# A minibinder against SarZ

An exposed phenylalanine at the end of a helix marks one side of this site on SarZ, an HTH-type transcriptional regulator from Niallia. The starting design, a 63-residue minibinder with three helices, brings its first and third helices up against that ring. All structures and binding outcomes here come from prediction, and none has been measured.

Target sequence: MMQEGNTNYVIDDIIFSQKNLGFSRIIHDLDKVMFRYLTDRLDVLDISHIQALVIIYLMKNKEKDNYQKEIETTFGLTNPTLTVSIKSMEKKDLIIRKKSMKDGRYYNLNLTSKGESLYESCCDIYISIQKEFEKILSKEEEEKFREIAEKIMNHFKYL

Starting design: MSEEDLQKFFKELLKPSQEAIDEALKGVDPDDDDAEEVIEKTAEKVGGFFTVFAEAIFYLINN

Folding the sequences together gives this model.
């Protein structure tokens, strides 16, 4: 349709002349791709991003009592958000609550054997991000991308 | 990165996403099978939330 094609051409010219929309789309799409990469791999393990964080945190801190509030504070998560994930992990038999041996008023969080079994896979998923970048970007390309990103950030930071 | 530095870093970077998630969770039963999907979909819409999580997790793995 000629009228529709002409209208789209004019709109495309306006959008391209406003370069911010083009770069804003690239930044947005990169974030979405990274989020989807991680989510798809965690879905294979049947866990969420927050559940992966909890698994890794508890494995790294096995030598002490670990309470939900400490995880909230360390990572800036609110109680409603973390409670959803903890309850889901309990339903999946990944975590249990036990009374603290030091203070019976508090419950510490402990991974089950099933929860512990996911630790290496969780770590591998997050480590894989950098490995994937190294597969597709040369050192020169990575450095150039960094230079371009810094140039853009500095321009907008000092306006 | 010290534990205090990590707390400040995540708290400031996650604040807008966490506020959106808290709003989306209002009235949601935490035992609801869909509750975690509310978190994930909201985080996806806001952006940046789980990418910053990847950096935090990478720090934990290496320290």
């Amino acid at each position: 349709m000629m009228q529709e094609g002409n209208t789209n051409y004019v709109i495309d010219d306006i959008i391209f002349s406003q370069k911010n929309l083009g770069f804003s789309r690239i930044i947005h799409d990169l974030d979405k791709v990274m989020f989807r990469y991680l989510t798809d791999r965690l879905d294979v393990l049947d866990i969420s991003h927050i559940q992966a964080l909890v698994i890794i945190y508890l494995m790294k801190n096995k030598e002490k009592d670990n309470y939900q509030k400490e995880i909230e504070t360390t990572f800036g998560l609110t109680n409603p958000t973390l409670t959803v994930s903890i309850k889901s992990m309990e339903k999946k038999d990944l975590i249990i609550r036990k009374k603290s041996m030091k203070d019976g008023r508090y419950y510490n969080l402990n991974l089950t054997s099933k929860g512990e079994s996911l630790y290496e896979s969780c770590c591998d998923i997050y480590i894989s991000i950098q490995k994937e970048f190294e597969k597709i970007l040369s050192k020169e390309e990575e450095e150039k991308f960094r230079e371009i990103a810094e140039k853009i950030m500095n321009h907008f930071k000092y306006l | 990165m010290s534990e205090e530095d990590l707390q400040k870093f995540f708290k400031e970077l996650l604040k807008p996403s966490q506020e959106a998630i808290d709003e989306a969770l209002k009235g949601v039963d935490p035992d609801d099978d869909d509750a975690e999907e509310v978190i994930e979909k909201t985080a996806e819409k806001v952006g940046g939330f789980f990418t910053v999580f990847a950096e935090a997790i990478f720090y934990l793995i290496n320290n």

Substitutions are always in the binder. Each mutant is built on, and compared with, the best design so far.

## Helix 3 and the edges of the site

The first mutant combines F to S at position 50 with E to M at position 55, and is predicted to strengthen binding. Binder F50 lies against target F35 and H49; serine keeps only F35, while the neighbouring binder T51 reaches target M34. Position 55 has no lasting contact as either residue. Removing the ring may let helix 3 settle more comfortably, though neither substitution is tested alone. Both are carried forward.

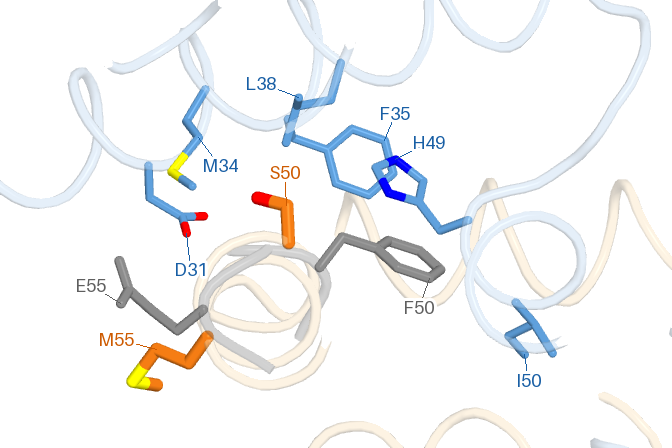
F to S at position 50 and E to M at position 55, with target residues including M34, F35 and H49; old side chains are gray, new ones orange and target residues blue. In every panel, a dashed line is a polar contact in that particular model; the text goes by what most predictions agree on, which may be fewer bonds.

P to R at position 30, together with A to Y at position 54, is expected to hurt. The loop arginine hydrogen-bonds to target N79 and rests on P80, T83 and V84, where proline made only glancing contact. The tyrosine spreads over target M34, Y126 and I129. These gains do not explain the outcome, though losing proline may loosen the loop.

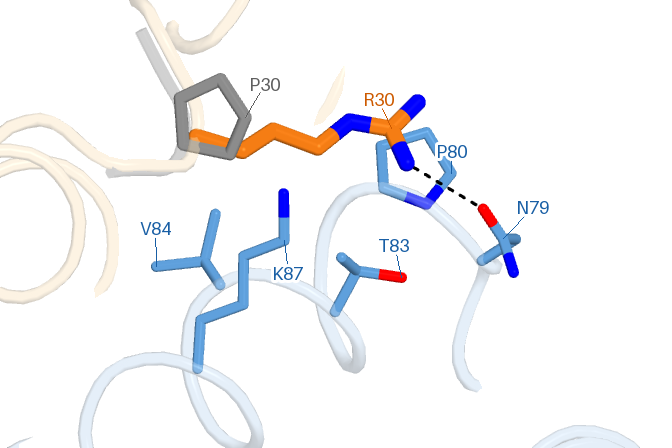
P to R at position 30, near target N79, P80, T83 and V84.

With Q to S at position 7 and F to P at position 49, predicted binding is much weaker. Serine stays on target T74 and trades packing against T73 for a hydrogen bond to its backbone. Proline gives up the phenylalanine's contacts with target H49 and I50, and binder F53 comes away from target L53. Lost hydrophobic packing at the start of helix 3 is a plausible cause.

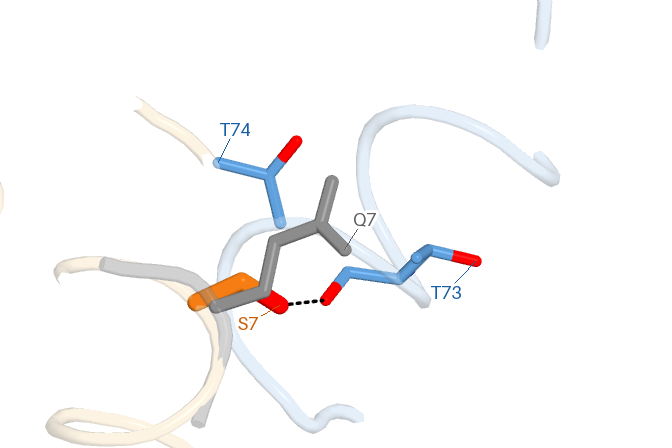
Q to S at position 7, beside target T73 and T74.

Pairing E to N at position 40 with A to E at position 56 is predicted to be harmless, with no clear gain. Position 40 switches from target S48 to F35, and glutamate at 56 touches target F75 as alanine does. Both positions appear to have some latitude, but the pair is not kept.

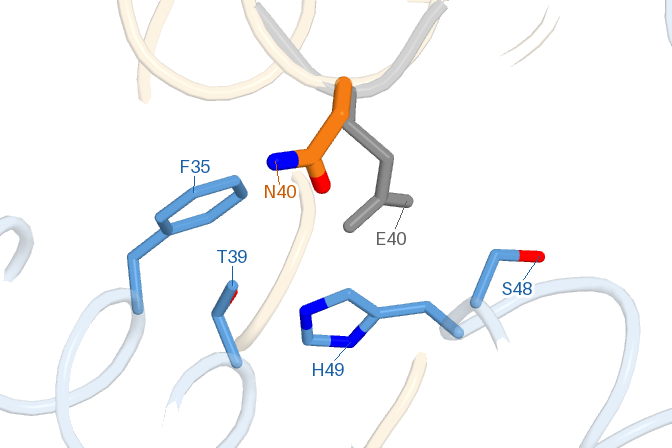
E to N at position 40, near target F35 and S48.

## Around target F35 and T81

S to K at position 50 plus L to Y at position 60 is predicted to weaken binding sharply. Lysine adds a salt bridge to target D31. Tyrosine keeps target Y57 and F75 and reaches T74, but leaves I56, which the leucine covers. On helix 1, binder Q18 no longer packs against target T81 and binder D22 loses its hydrogen bond there, suggesting that the added bulk disturbs the fit some distance away.

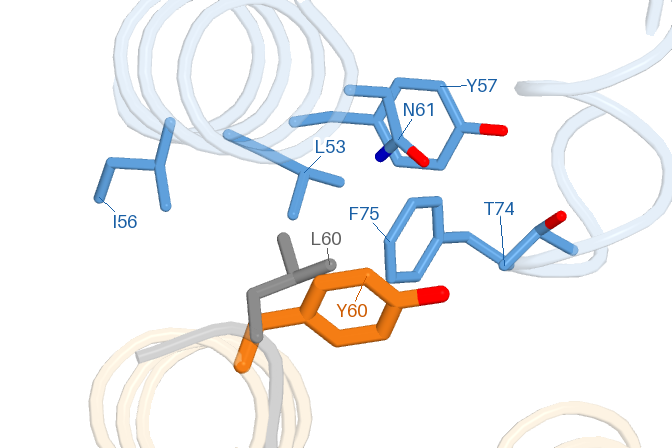
L to Y at position 60, among target I56, Y57, T74 and F75.

Predicted binding is also far weaker for I to L at position 39 with S to R at position 50. Leucine retains target T81 and V84 and adds I50. Arginine forms a salt bridge with target D31 and leans on K32 and F35. Yet the same helix 1 contacts with target T81 disappear, and binder L14 leaves target L77. A long side chain at 50 is the feature shared with the previous mutant.

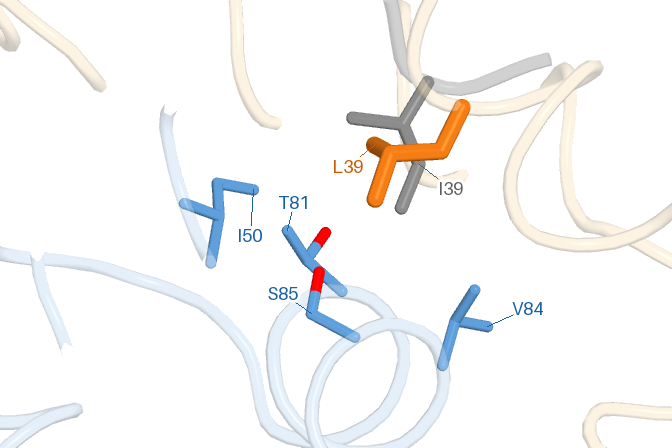
I to L at position 39, near target I50, T81 and V84.

The mutant with K to E at position 11 and L to E at position 25 is expected to hurt badly. Binder K11 ordinarily touches target G76, and binder L25 covers target T81 and V84. The mutant cannot be placed on the target with confidence, so its contacts are unknown. Putting a carboxylate against valine should be costly, although the charge reversal at 11 could also contribute.

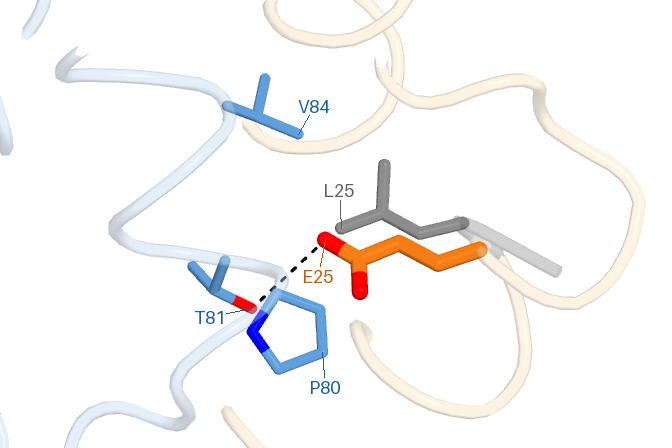
L to E at position 25, with target P80, T81 and V84.

A to L at position 56 and F to A at position 58 together leave predicted binding about the same. Leucine adds target L53 to the existing F75 contact, while alanine gives up the ring's contact with target Y126. Elsewhere, binder F10 leaves target F75 and binder F53 leaves target L77. Gains and losses may cancel, and neither substitution is adopted.

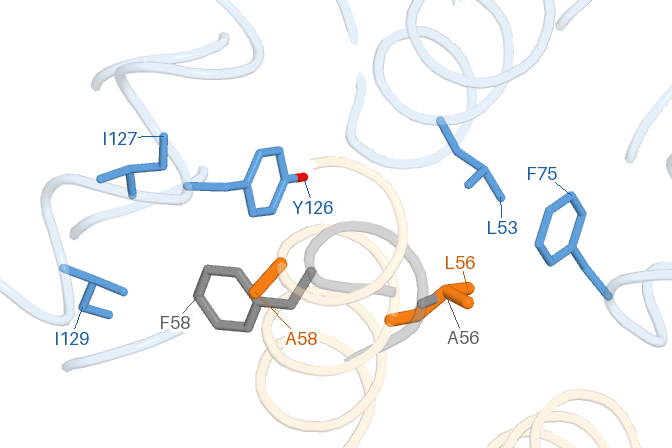
A to L at position 56 and F to A at position 58, near target L53, F75 and Y126.

Combining E to P at position 40 with S to M at position 50 is predicted to be very harmful. Proline leaves target S48, only grazes F35, and may strain helix 2. Methionine touches target F35 and H49, much as the original phenylalanine does. The helix 1 contacts with target T81 are lost again, as with lysine and arginine. This points to size at 50 more than charge, though each of these mutants carries a second substitution.

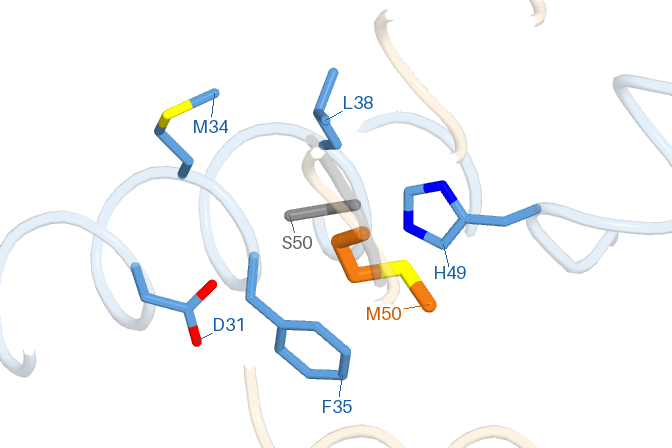
S to M at position 50, beside target D31, F35 and H49.

## The target stretch from F75 to T81

F to W at position 10 with Q to M at position 18 is expected to help. Tryptophan keeps the contact with target F75 and offers it a broader ring. Methionine lies on target L77, T78 and T81 as glutamine does, but without the hydrogen bonds to the threonines. Those bonds are evidently dispensable in this pair, perhaps because a nonpolar side chain is easier to bury beside leucine and the threonine methyl groups. The credit cannot be divided, and both substitutions join the best design so far.

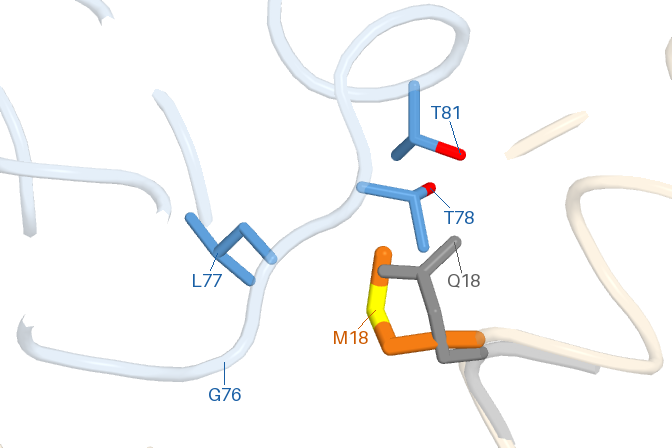
Q to M at position 18, against target L77, T78 and T81.

## The surface under helix 3

Predicted binding is much weaker after D to E at position 5 and F to Y at position 53. Position 5 stays clear of the target either way. Tyrosine touches the same target residues as phenylalanine, H49, I50, L53 and L77, so the contacts alone give no explanation. The likely cost is burying a hydroxyl in a largely hydrophobic pocket without a hydrogen-bond partner.

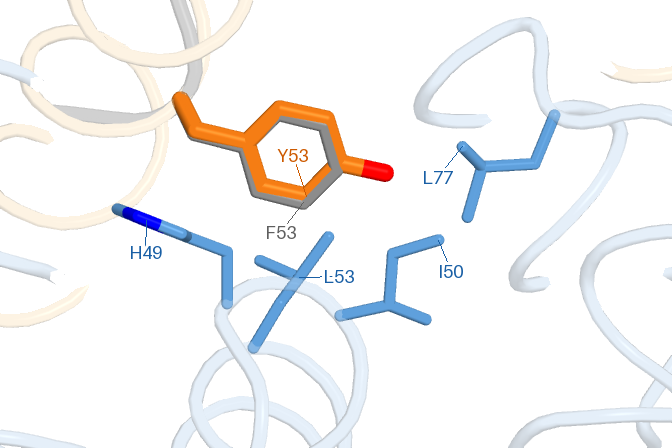
F to Y at position 53, among target H49, I50, L53 and L77.

G to A at position 48, again with F to Y at position 53, is predicted to weaken binding greatly. Alanine preserves the backbone hydrogen bond to target D31, while the tyrosine now loses target H49 and I50. The loop may prefer glycine's flexibility, but large setbacks with different partner substitutions make tyrosine the stronger suspect.

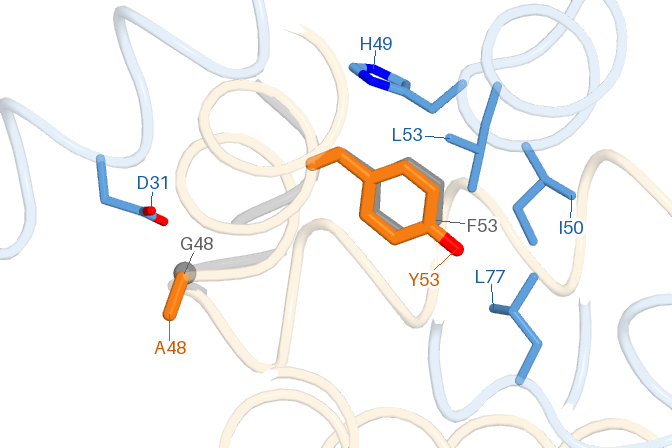
F to Y at position 53 and G to A at position 48, with target D31, H49, I50, L53 and L77.

I to V at position 57 alongside L to I at position 60 is predicted to be harmful. The shorter valine keeps target Y126 but no longer reaches target L53. Isoleucine keeps target I56, K60 and F75 but loses Y57, and binder T51 separates from target M34. Both substitutions remain hydrophobic, so reach and branching seem to matter here.

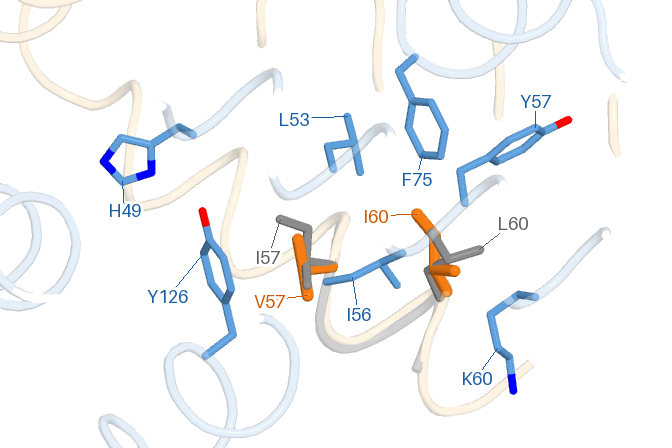
L to I at position 60 and I to V at position 57, near target L53, I56, Y57, F75 and Y126.

For F to G at position 49 with V to L at position 52, predicted binding is weaker. Glycine abandons target H49 and I50, while leucine makes a new contact with target L53. The binder shifts on the target, pulling binder Q7 off target T73 and T74 and binder W10 off target F75. As with proline at 49, the missing ring may leave helix 3 poorly anchored.

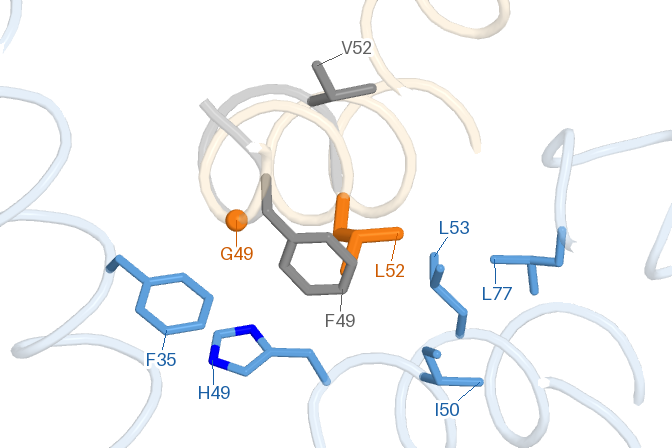
F to G at position 49 and V to L at position 52, near target H49, I50 and L53.

## Helix 2 and the target's F35 helix

Q to L at position 7 and E to L at position 44 are together expected to hurt a great deal. Leucine at 7 loses target T73 and only brushes T74. Leucine at 44 keeps the packing on target F35 and the backbone hydrogen bond to K32, but cannot form glutamate's salt bridge with target R36. Either loss could matter, since these edge positions face polar groups.

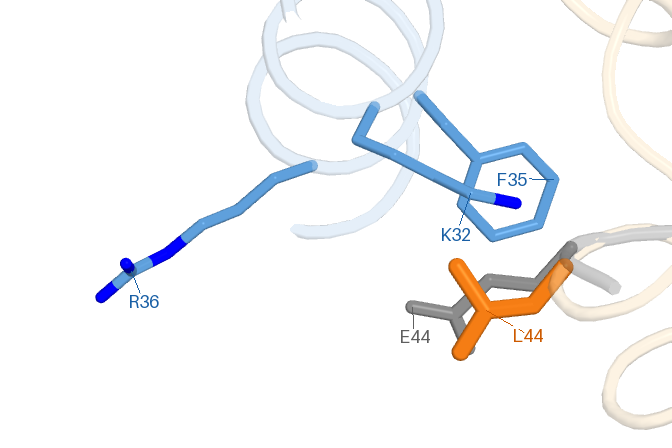
E to L at position 44, beside target K32, F35 and R36.

E to S at position 40 with A to M at position 43 is predicted to weaken binding severely. Serine loses target S48. Methionine extends onto target F35 and H49, where alanine hardly reaches, and binder F49 loses target H49 and I50. Since asparagine at 40 also leaves S48 in a mutant with little predicted change, displacement of binder F49 by methionine seems the likelier cause.

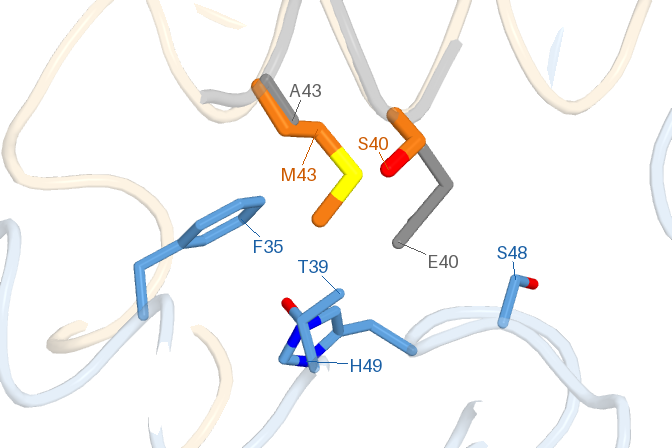
E to S at position 40 and A to M at position 43, near target F35, S48 and H49.

## The whole interface

The best design overall carries F to W at position 10, Q to M at position 18, F to S at position 50 and E to M at position 55. Its modelled interface is confident, and its predicted binding is much stronger than that of the starting design.

Final design: MSEEDLQKFWKELLKPSMEAIDEALKGVDPDDDDAEEVIEKTAEKVGGFSTVFAMAIFYLINN

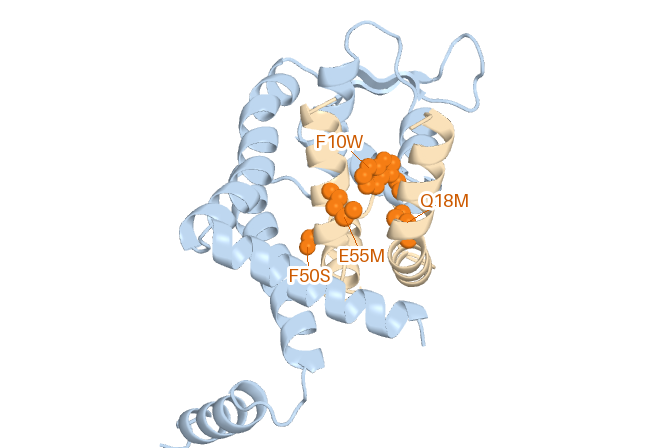
The final complex, with the target pale blue, the binder pale orange and side chains that differ from the start as orange spheres.

The predictions favor a closely fitted hydrophobic centre, although the paired substitutions make each individual preference an inference. On binder helix 3, that means phenylalanine at 49 and 53 over the patch formed by target H49, I50, L53 and L77, with isoleucine at 57 and leucine at 60 reaching toward target Y126 and F75. On helix 1, they favor tryptophan at 10 against target F75 together with methionine at 18 along target L77 to T81, and leucine at 25 over target V84.

At the edges, the favored design keeps binder Q7 on target T73 and T74, binder D22 hydrogen-bonded to target T78 and T81, and binder E44 paired with target R36. Small side chains suit binder positions 43 and 50 beside target F35, while position 56 appears tolerant. The predictions argue against bulk at 43 or 50, a hydroxyl on the ring at 53, a charge at 25 and loss of the ring at 49, even when the mutant gains contacts elsewhere.